Engineer: A tryptophan on a strand marks this site on the target, the mitochondrial 22 kDa heat shock protein of pea (its sHSP domain). The binder is a nanobody, numbered sequentially along its chain.

Target: VLSAASRRGWDARETEDALFLRLDMPGLGKEDVKISVEQNTLTIKGEEGAKESEEKEKSGRRFSSRIDLPEKLYKIDVIKAEMKNGVLKVTVPKMKEEERNNVINVKVD

Starting nanobody: QLQLVESGGGLVQAGGSMRLSCAASRNIRYFIVGWHRQAPGKQRELVAKILQSLEDYADSVKGRFTISRDNTKNTVYLQMNSLKVEDTAVYYCAAHDLGNGREYWGQGTQVTVSS

Computed backbone of the complex, before any changes:
């Protein structure tokens, strides 16, 4: 099964409530990783052991990935991430069916 | 529903190269797509997988195999270089839908590496 094939690199797993991503980044701590979301695109960057002022030609380990998330499935404003022991775990909560934007309640005054 | 069709297998001599294709019946941008292989008498094993920009490889093929995708053709490729007799197997394409969790499999394509 695809998501369980490798203990190295990365993995993705989905439950009813969330998408879970695991990215192996040996040697990196939480201060080495930047994570952002722009218009449903998750960007993950990591760079081993470097200060910004020293990085013009560095050859340390670097990670850079962009992942487009399907629209209307995930709560991108509440994504959580945790870095421990060189493993980045990202949790992307799912929207419930009634929260998807194909139903809009209009207030009547 | 998603259909996957593998092609590109066949006979190749050791040290040679071959490219497998996995054509999908619709857009696979939000799928984890992987190549698996099964040699006679052995369990099926994951060879490589791709999710957009994320690639991963089994240790036995790192540096020799490259997984890639063509978003305009809904096709995932496995470029196999420096082939060894041990790479002989049926190769299967599989896709896991991130949105609904369903998994789809192709029929497989035979790769035979002769010494």
């Amino acid at each position: 099964v695809l998501s369980a094939a490798s203990r190295r690199g990365w993995d993705a797993r989905e439950t009813e409530d969330a998408l879970f991503l695991r990215l192996d980044m040996p040697g990196l701590g939480k201060e080495d990783v930047k994570i952002s979301v722009e218009q449903n695109t998750l960007t993950i960057k990591g760079e081993e052991g470097a200060k910004e002022s020293e990085e013009k030609e560095k050859s340390g380990r670097r990670f850079s990935s962009r992942i487009d998330l399907p629209e209307k499935l995930y709560k991108i404003d509440v994504i959580k991430a945790e870095m421990k022991n060189g493993v980045l775990k990202v949790t992307v909560p799912k929207m419930k069916e009634e929260e998807r934007n194909n139903v809009i309640n209009v207030k009547v005054d | 529903q998603l259909q996957l069709v593998e092609s590109g297998g066949g006979l190749v001599q050791a040290g040679g190269s071959m490219r497998l294709s996995c054509a999908a019946s619709r857009n696979i941008r939000y799928f984890i797509v992987g190549w698996h292989r099964q040699a006679p008498g052995k369990q099926r094993e994951l060879v490589a997988k791709i999710l957009q920009s994320l690639e991963d490889y089994a240790d036995s093929v790192k540096g020799r195999f490259t997984i890639s995708r063509d978003n305009t053709k809904n096709t995932v490729y496995l470029q196999m270089n420096s082939l060894k007799v041990e790479d002989t197997a049926v190769y299967y394409c599989a896709a896991h839908d991130l949105g609904n969790g369903r998994e789809y499999w192709g029929q497989g394509t035979q790769v035979t590496v002769s010494s």

Analyst: Every structure and binding change here is a computational prediction, not an observation. That tryptophan, target Trp10, meets the binder's CDR1 and CDR2 loops, as does target Asp68. Each candidate is compared with the template, the best design so far.

Engineer: Should S53E in CDR2 with A94W in CDR3 be avoided?

Analyst: Not necessarily; the pair is predicted to be neutral, so the template stays. Like serine, binder Glu53 hydrogen-bonds to the backbone of target Arg66. Position 94 has no lasting target contact with either side chain.

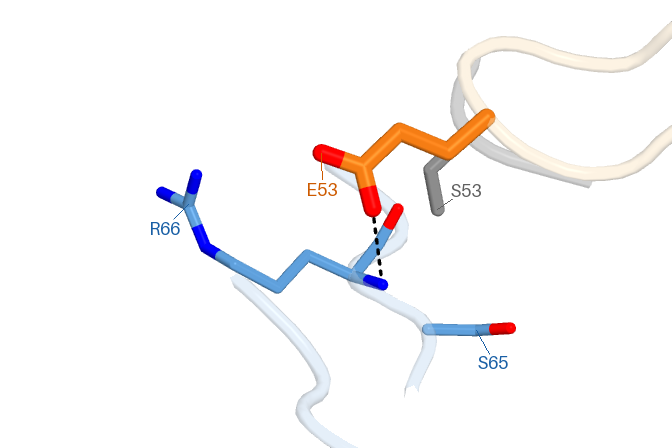
S53E beside target Ser65 and Arg66, with the old side chain gray, the new one orange and target residues blue. Throughout, dashed lines are the polar contacts of just the one model drawn; the description keeps to bonds found in a majority of the models.

Engineer: In the model, does Q52M in CDR2 tighten or loosen the complex?

Analyst: It loosens it greatly. Methionine still lies against target Ile67 and Asp68, but loses glutamine's hydrogen bond to the Asp68 backbone. That suggests the polar amide supplies something packing alone cannot.

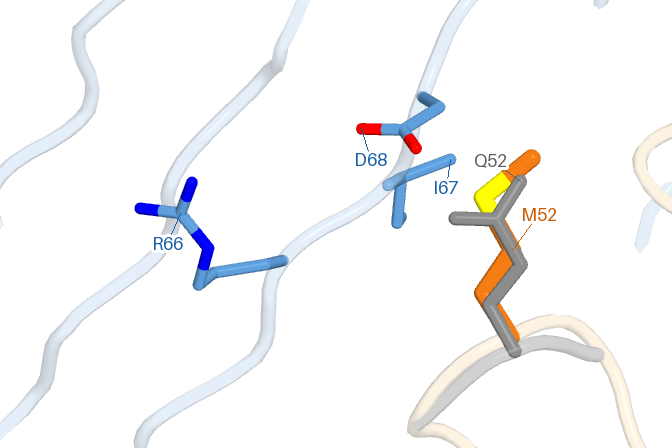
Q52M beside target Arg66, Ile67 and Asp68.

Engineer: Describe the change in predicted affinity from D56H in CDR2 with E103W in CDR3.

Analyst: Predicted affinity falls. Binder His56 keeps aspartate's contact with target Trp10 and adds a bond to its backbone, while position 103 remains unengaged. But the pose shifts, and binder Ile32 loses its Trp10 packing and Lys49 its Trp10 hydrogen bond. Neither swap can be blamed alone.

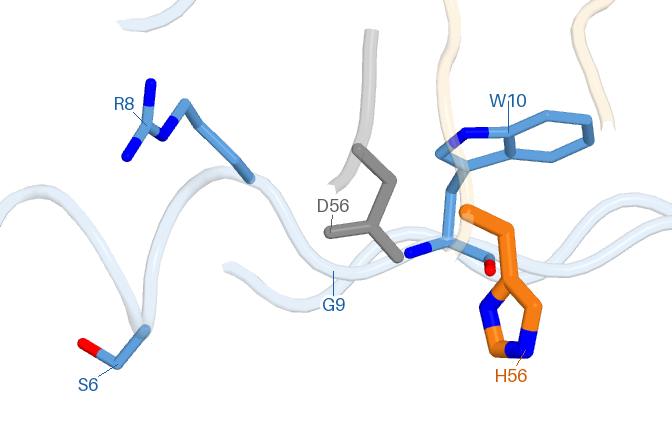
D56H beside target Ser6, Arg8, Gly9 and Trp10.

Engineer: Does S53L make the binder stick better?

Analyst: No, predicted binding stays roughly where it was. Leucine gives up the bond to target Arg66's backbone and only grazes target Ser6, so that bond appears dispensable.

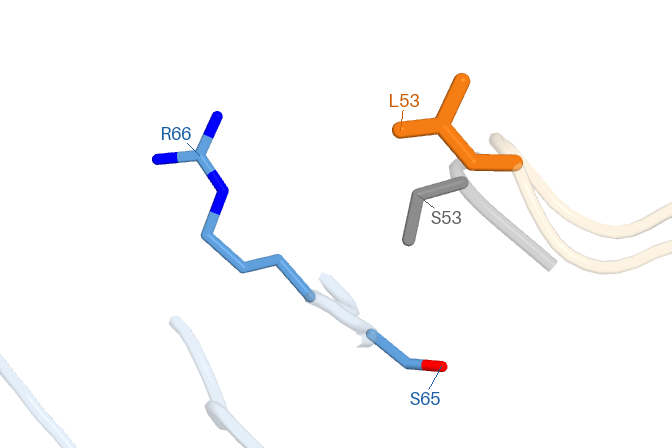
S53L beside target Ser65 and Arg66.

Engineer: True or false: L98R in CDR3 would cost some binding.

Analyst: False; predicted binding is retained, though the swap is not kept. Leucine's backbone bond to target Tyr74 gives way to a salt bridge and backbone bond with target Glu14, plus contact with Leu19. The pose shifts and binder Lys49 loses its salt bridge to target Asp11, so gains and losses may cancel.

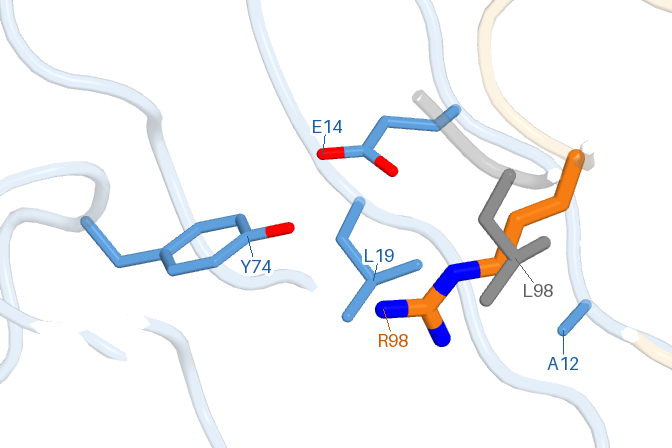
L98R, with the old binder laid onto the new pose, beside target Ala12, Glu14, Leu19 and Tyr74.

Engineer: Classify binding after K49M in CDR2 with L98M as increased, decreased or unchanged.

Analyst: Decreased, in the model. In a shifted pose, binder Met49 touches target Arg8 and Trp10 but lacks lysine's Asp11 salt bridge and Trp10 hydrogen bond. Binder Met98 trades the bond to target Tyr74 for contact with Leu19. Losing the charged amine is a plausible cause, though the pair doesn't isolate it.

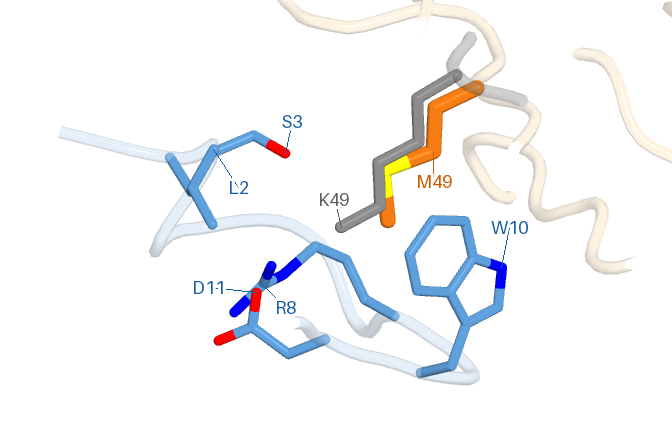
K49M beside target Arg8, Trp10 and Asp11.

Engineer: Should G99R in CDR3 be avoided?

Analyst: No, it boosts predicted binding, and this candidate becomes the template. Glycine only brushes the target. Arginine rests against target Pro70 and Leu73, and its backbone bonds to target Lys94. With no salt bridge involved, the gain probably comes from filling space and seating the loop.

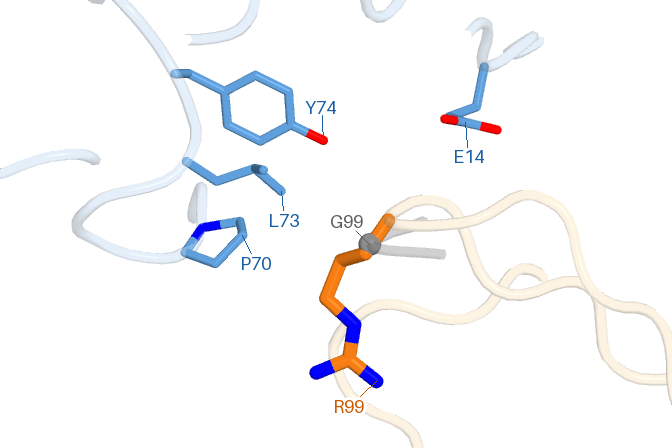
G99R beside target Glu14, Pro70, Leu73 and Tyr74.

Engineer: Does R29Y in CDR1 with N100L in CDR3 tighten or loosen the modelled complex?

Analyst: It loosens it. Binder Tyr29 still touches target Asp68, but a hydrogen bond replaces arginine's salt bridge. Binder Leu100 loses asparagine's faint contact with target Glu14. The missing charge pair may matter, but either swap could contribute.

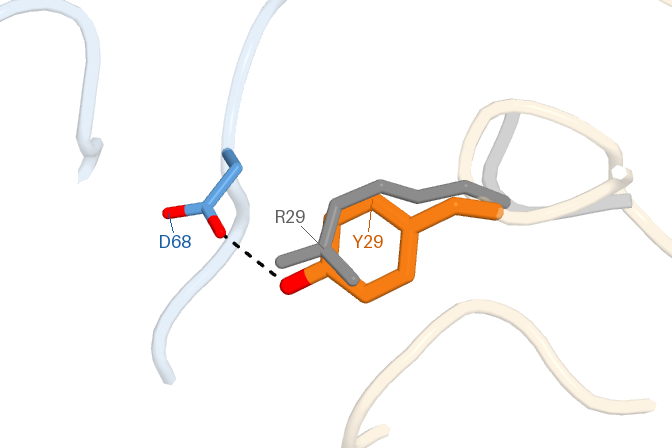
R29Y beside target Asp68.

Engineer: How does predicted affinity change with Y30W in CDR1 plus R99N?

Analyst: It falls. Binder Trp30 keeps tyrosine's contacts with target Leu69 and Pro70, but bonds to the Asp68 backbone instead of packing against that residue. Binder Asn99 keeps arginine's contacts and adds a bond to target Tyr74. These contacts don't readily explain the decline.

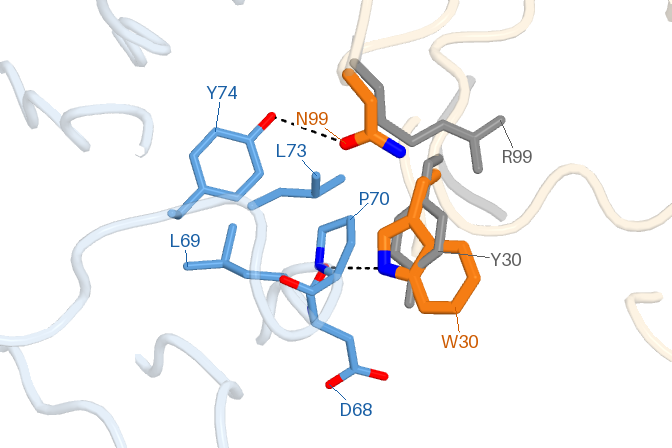
R99N and Y30W beside target Asp68, Leu69, Pro70, Leu73 and Tyr74.

Engineer: Does D56L with L98V make the binder stick better?

Analyst: No, predicted binding worsens. Binder Leu56 meets target Trp10 as aspartate does, and binder Val98 gains a backbone bond to target Tyr74, where the template's leucine makes only glancing contacts. Nothing there clearly accounts for the loss.

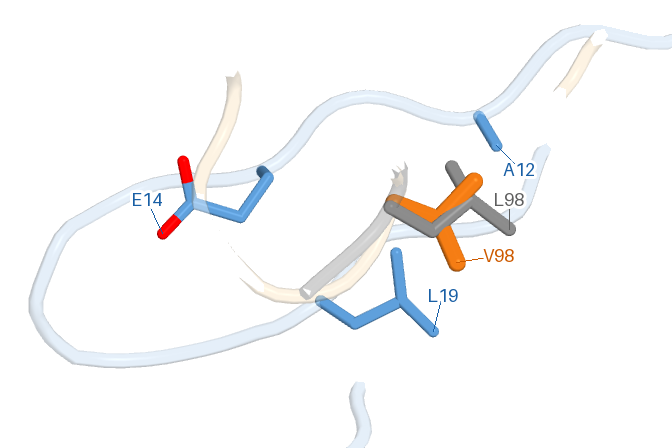
L98V beside target Ala12, Glu14 and Leu19.

Engineer: True or false: I32V in CDR1 would cost some binding.

Analyst: False; it gains slightly in the prediction and joins the template. Valine, one carbon smaller, still touches target Trp10, and binder Leu98 now settles against target Ala12. Perhaps the trimmed side chain permits a closer fit.

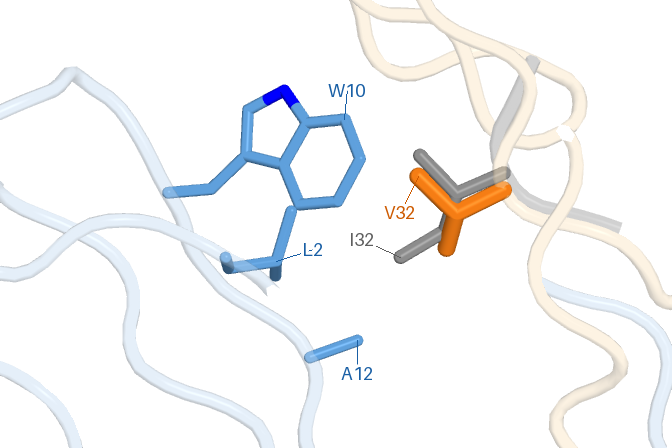
I32V beside target Leu2, Trp10 and Ala12.

Engineer: Classify the effect of R99N alone.

Analyst: Predicted binding is essentially unchanged, and arginine stays. Asparagine loses target Pro70 but keeps the Leu73 contact and Lys94 bond, adding a bond to Tyr74. Positive charge therefore seems unnecessary here. This also points to Y30W as the earlier pair's liability, although the template differs slightly.

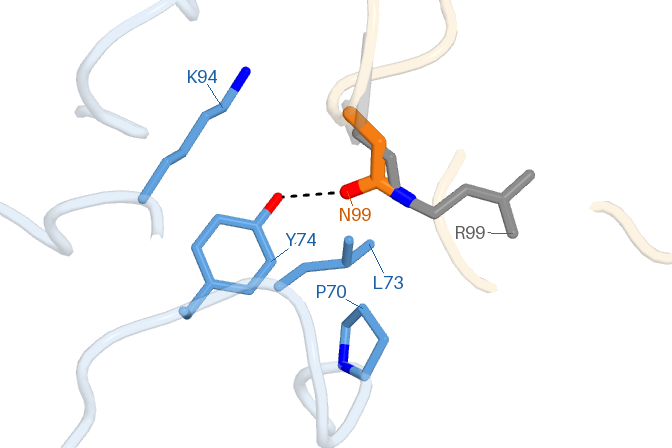
R99N beside target Pro70, Leu73, Tyr74 and Lys94.

Engineer: Should K49V be avoided?

Analyst: Yes, predicted binding drops. Valine touches target Trp10 but cannot supply lysine's hydrogen bond to its backbone or the salt bridge to target Asp11. Binder Val32 also loses its Trp10 contact. Methionine lacks the same two bonds, which suggests this position needs lysine's amine.

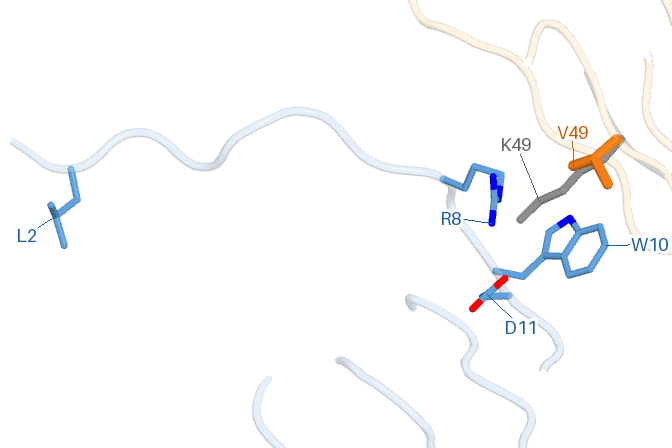
K49V beside target Leu2, Arg8, Trp10 and Asp11.

Engineer: Does S53H with R102K in CDR3 tighten or loosen the modelled complex?

Analyst: It tightens it slightly, and both swaps enter the template. Binder His53 drops serine's bond to target Arg66, leaving no persistent target contact, and position 102 has none before or after. The contacts don't explain the gain, and neither swap can take sole credit.

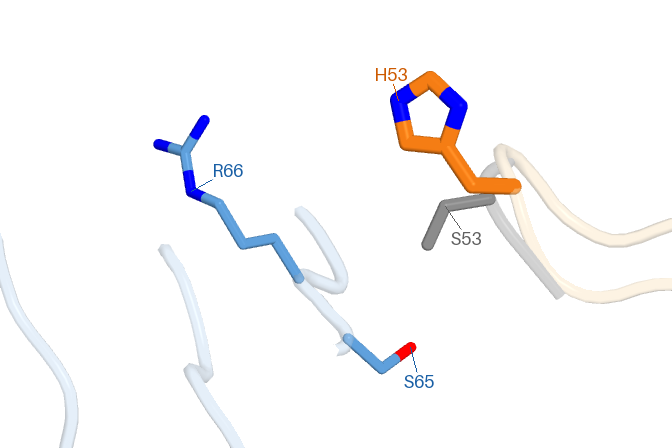
S53H beside target Ser65 and Arg66.

Engineer: Describe the change in predicted affinity from G101D in CDR3.

Analyst: It falls sharply. The backbone bond to target Glu14 survives, but aspartate puts a negative charge beside that glutamate. Binder Leu98 also loses target Ala12, and binder Arg99 its bond to target Lys94. Repulsion, or the loss of glycine's flexibility, probably unsettles the loop.

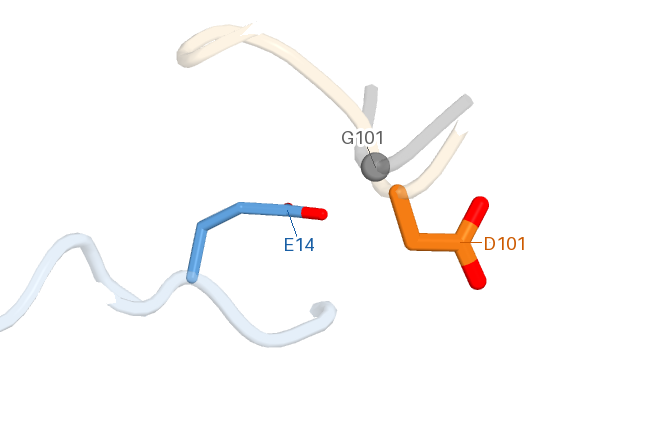
G101D beside target Glu14.

Engineer: Does Q52H make the binder stick better?

Analyst: No, predicted binding is worse. Histidine keeps glutamine's packing and its bond to target Asp68's backbone, and adds contact with Arg66, but binder Tyr30 loses target Leu69. The bond alone seems insufficient; glutamine's slim, flexible shape may matter too.

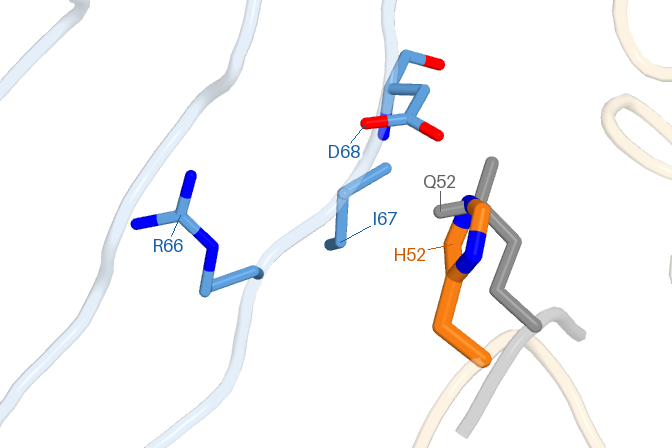
Q52H beside target Arg66, Ile67 and Asp68.

Engineer: True or false: Y30M would cost some binding.

Analyst: False; predicted binding holds, and the template keeps tyrosine. Methionine retains target Pro70 and exchanges Asp68 and Leu69 for Tyr74. Binder Arg29 loses its salt bridge and Gly101 its backbone bond, but new contacts, including Arg29 against target Pro70, may compensate.

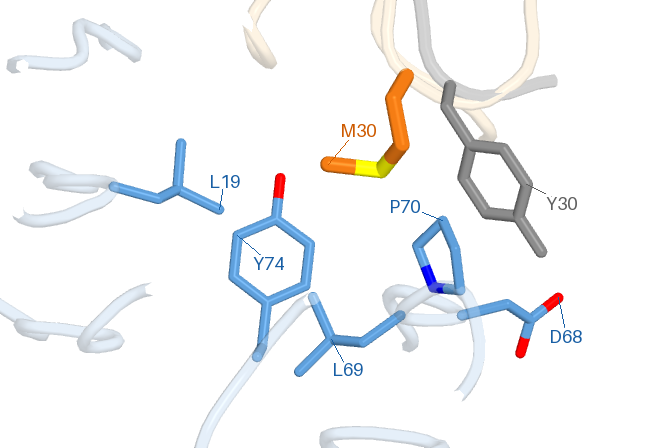
Y30M beside target Leu19, Asp68, Leu69, Pro70 and Tyr74.

Engineer: Which design is best overall?

Analyst: The one carrying I32V, S53H, G99R and R102K. It is predicted to bind far better than the starting nanobody, with a confidently modelled interface.

Final nanobody: QLQLVESGGGLVQAGGSMRLSCAASRNIRYFVVGWHRQAPGKQRELVAKILQHLEDYADSVKGRFTISRDNTKNTVYLQMNSLKVEDTAVYYCAAHDLRNGKEYWGQGTQVTVSS

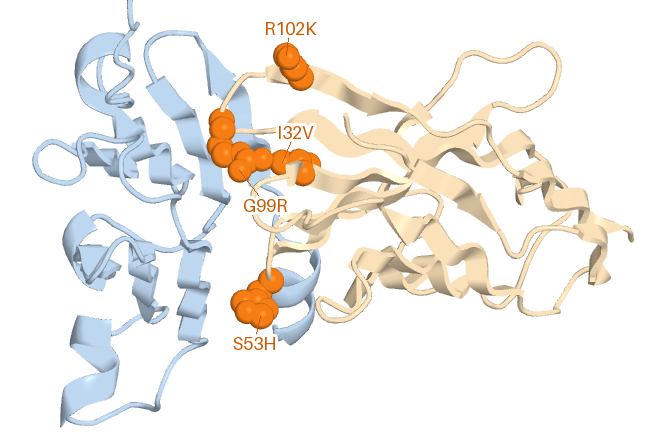
The whole final complex, with the target pale blue, the binder pale orange and side chains that differ from the start as orange spheres.

Engineer: What does this target want from a binder?

Analyst: The predictions favor surrounding target Trp10 with binder Val32, Leu51, Leu54 and Asp56, backed by a hydrogen bond from the Glu55 backbone. They favor lysine at binder position 49, which packs against Trp10 while its charge reaches target Asp11.

Around target Asp68, they favor binder Gln52's slender amide and probably Arg29's positive charge. Binder position 30 accepts tyrosine or methionine against target Pro70.

In CDR3, they favor a side chain at 99 that reaches target Leu73, whether arginine or asparagine, and glycine at 101. Binder position 53, back in CDR2, tolerates varied chemistry.

They argue against hydrophobic replacements for binder Lys49, methionine or histidine at 52, probably tryptophan at 30, and a negative charge at 101 beside target Glu14.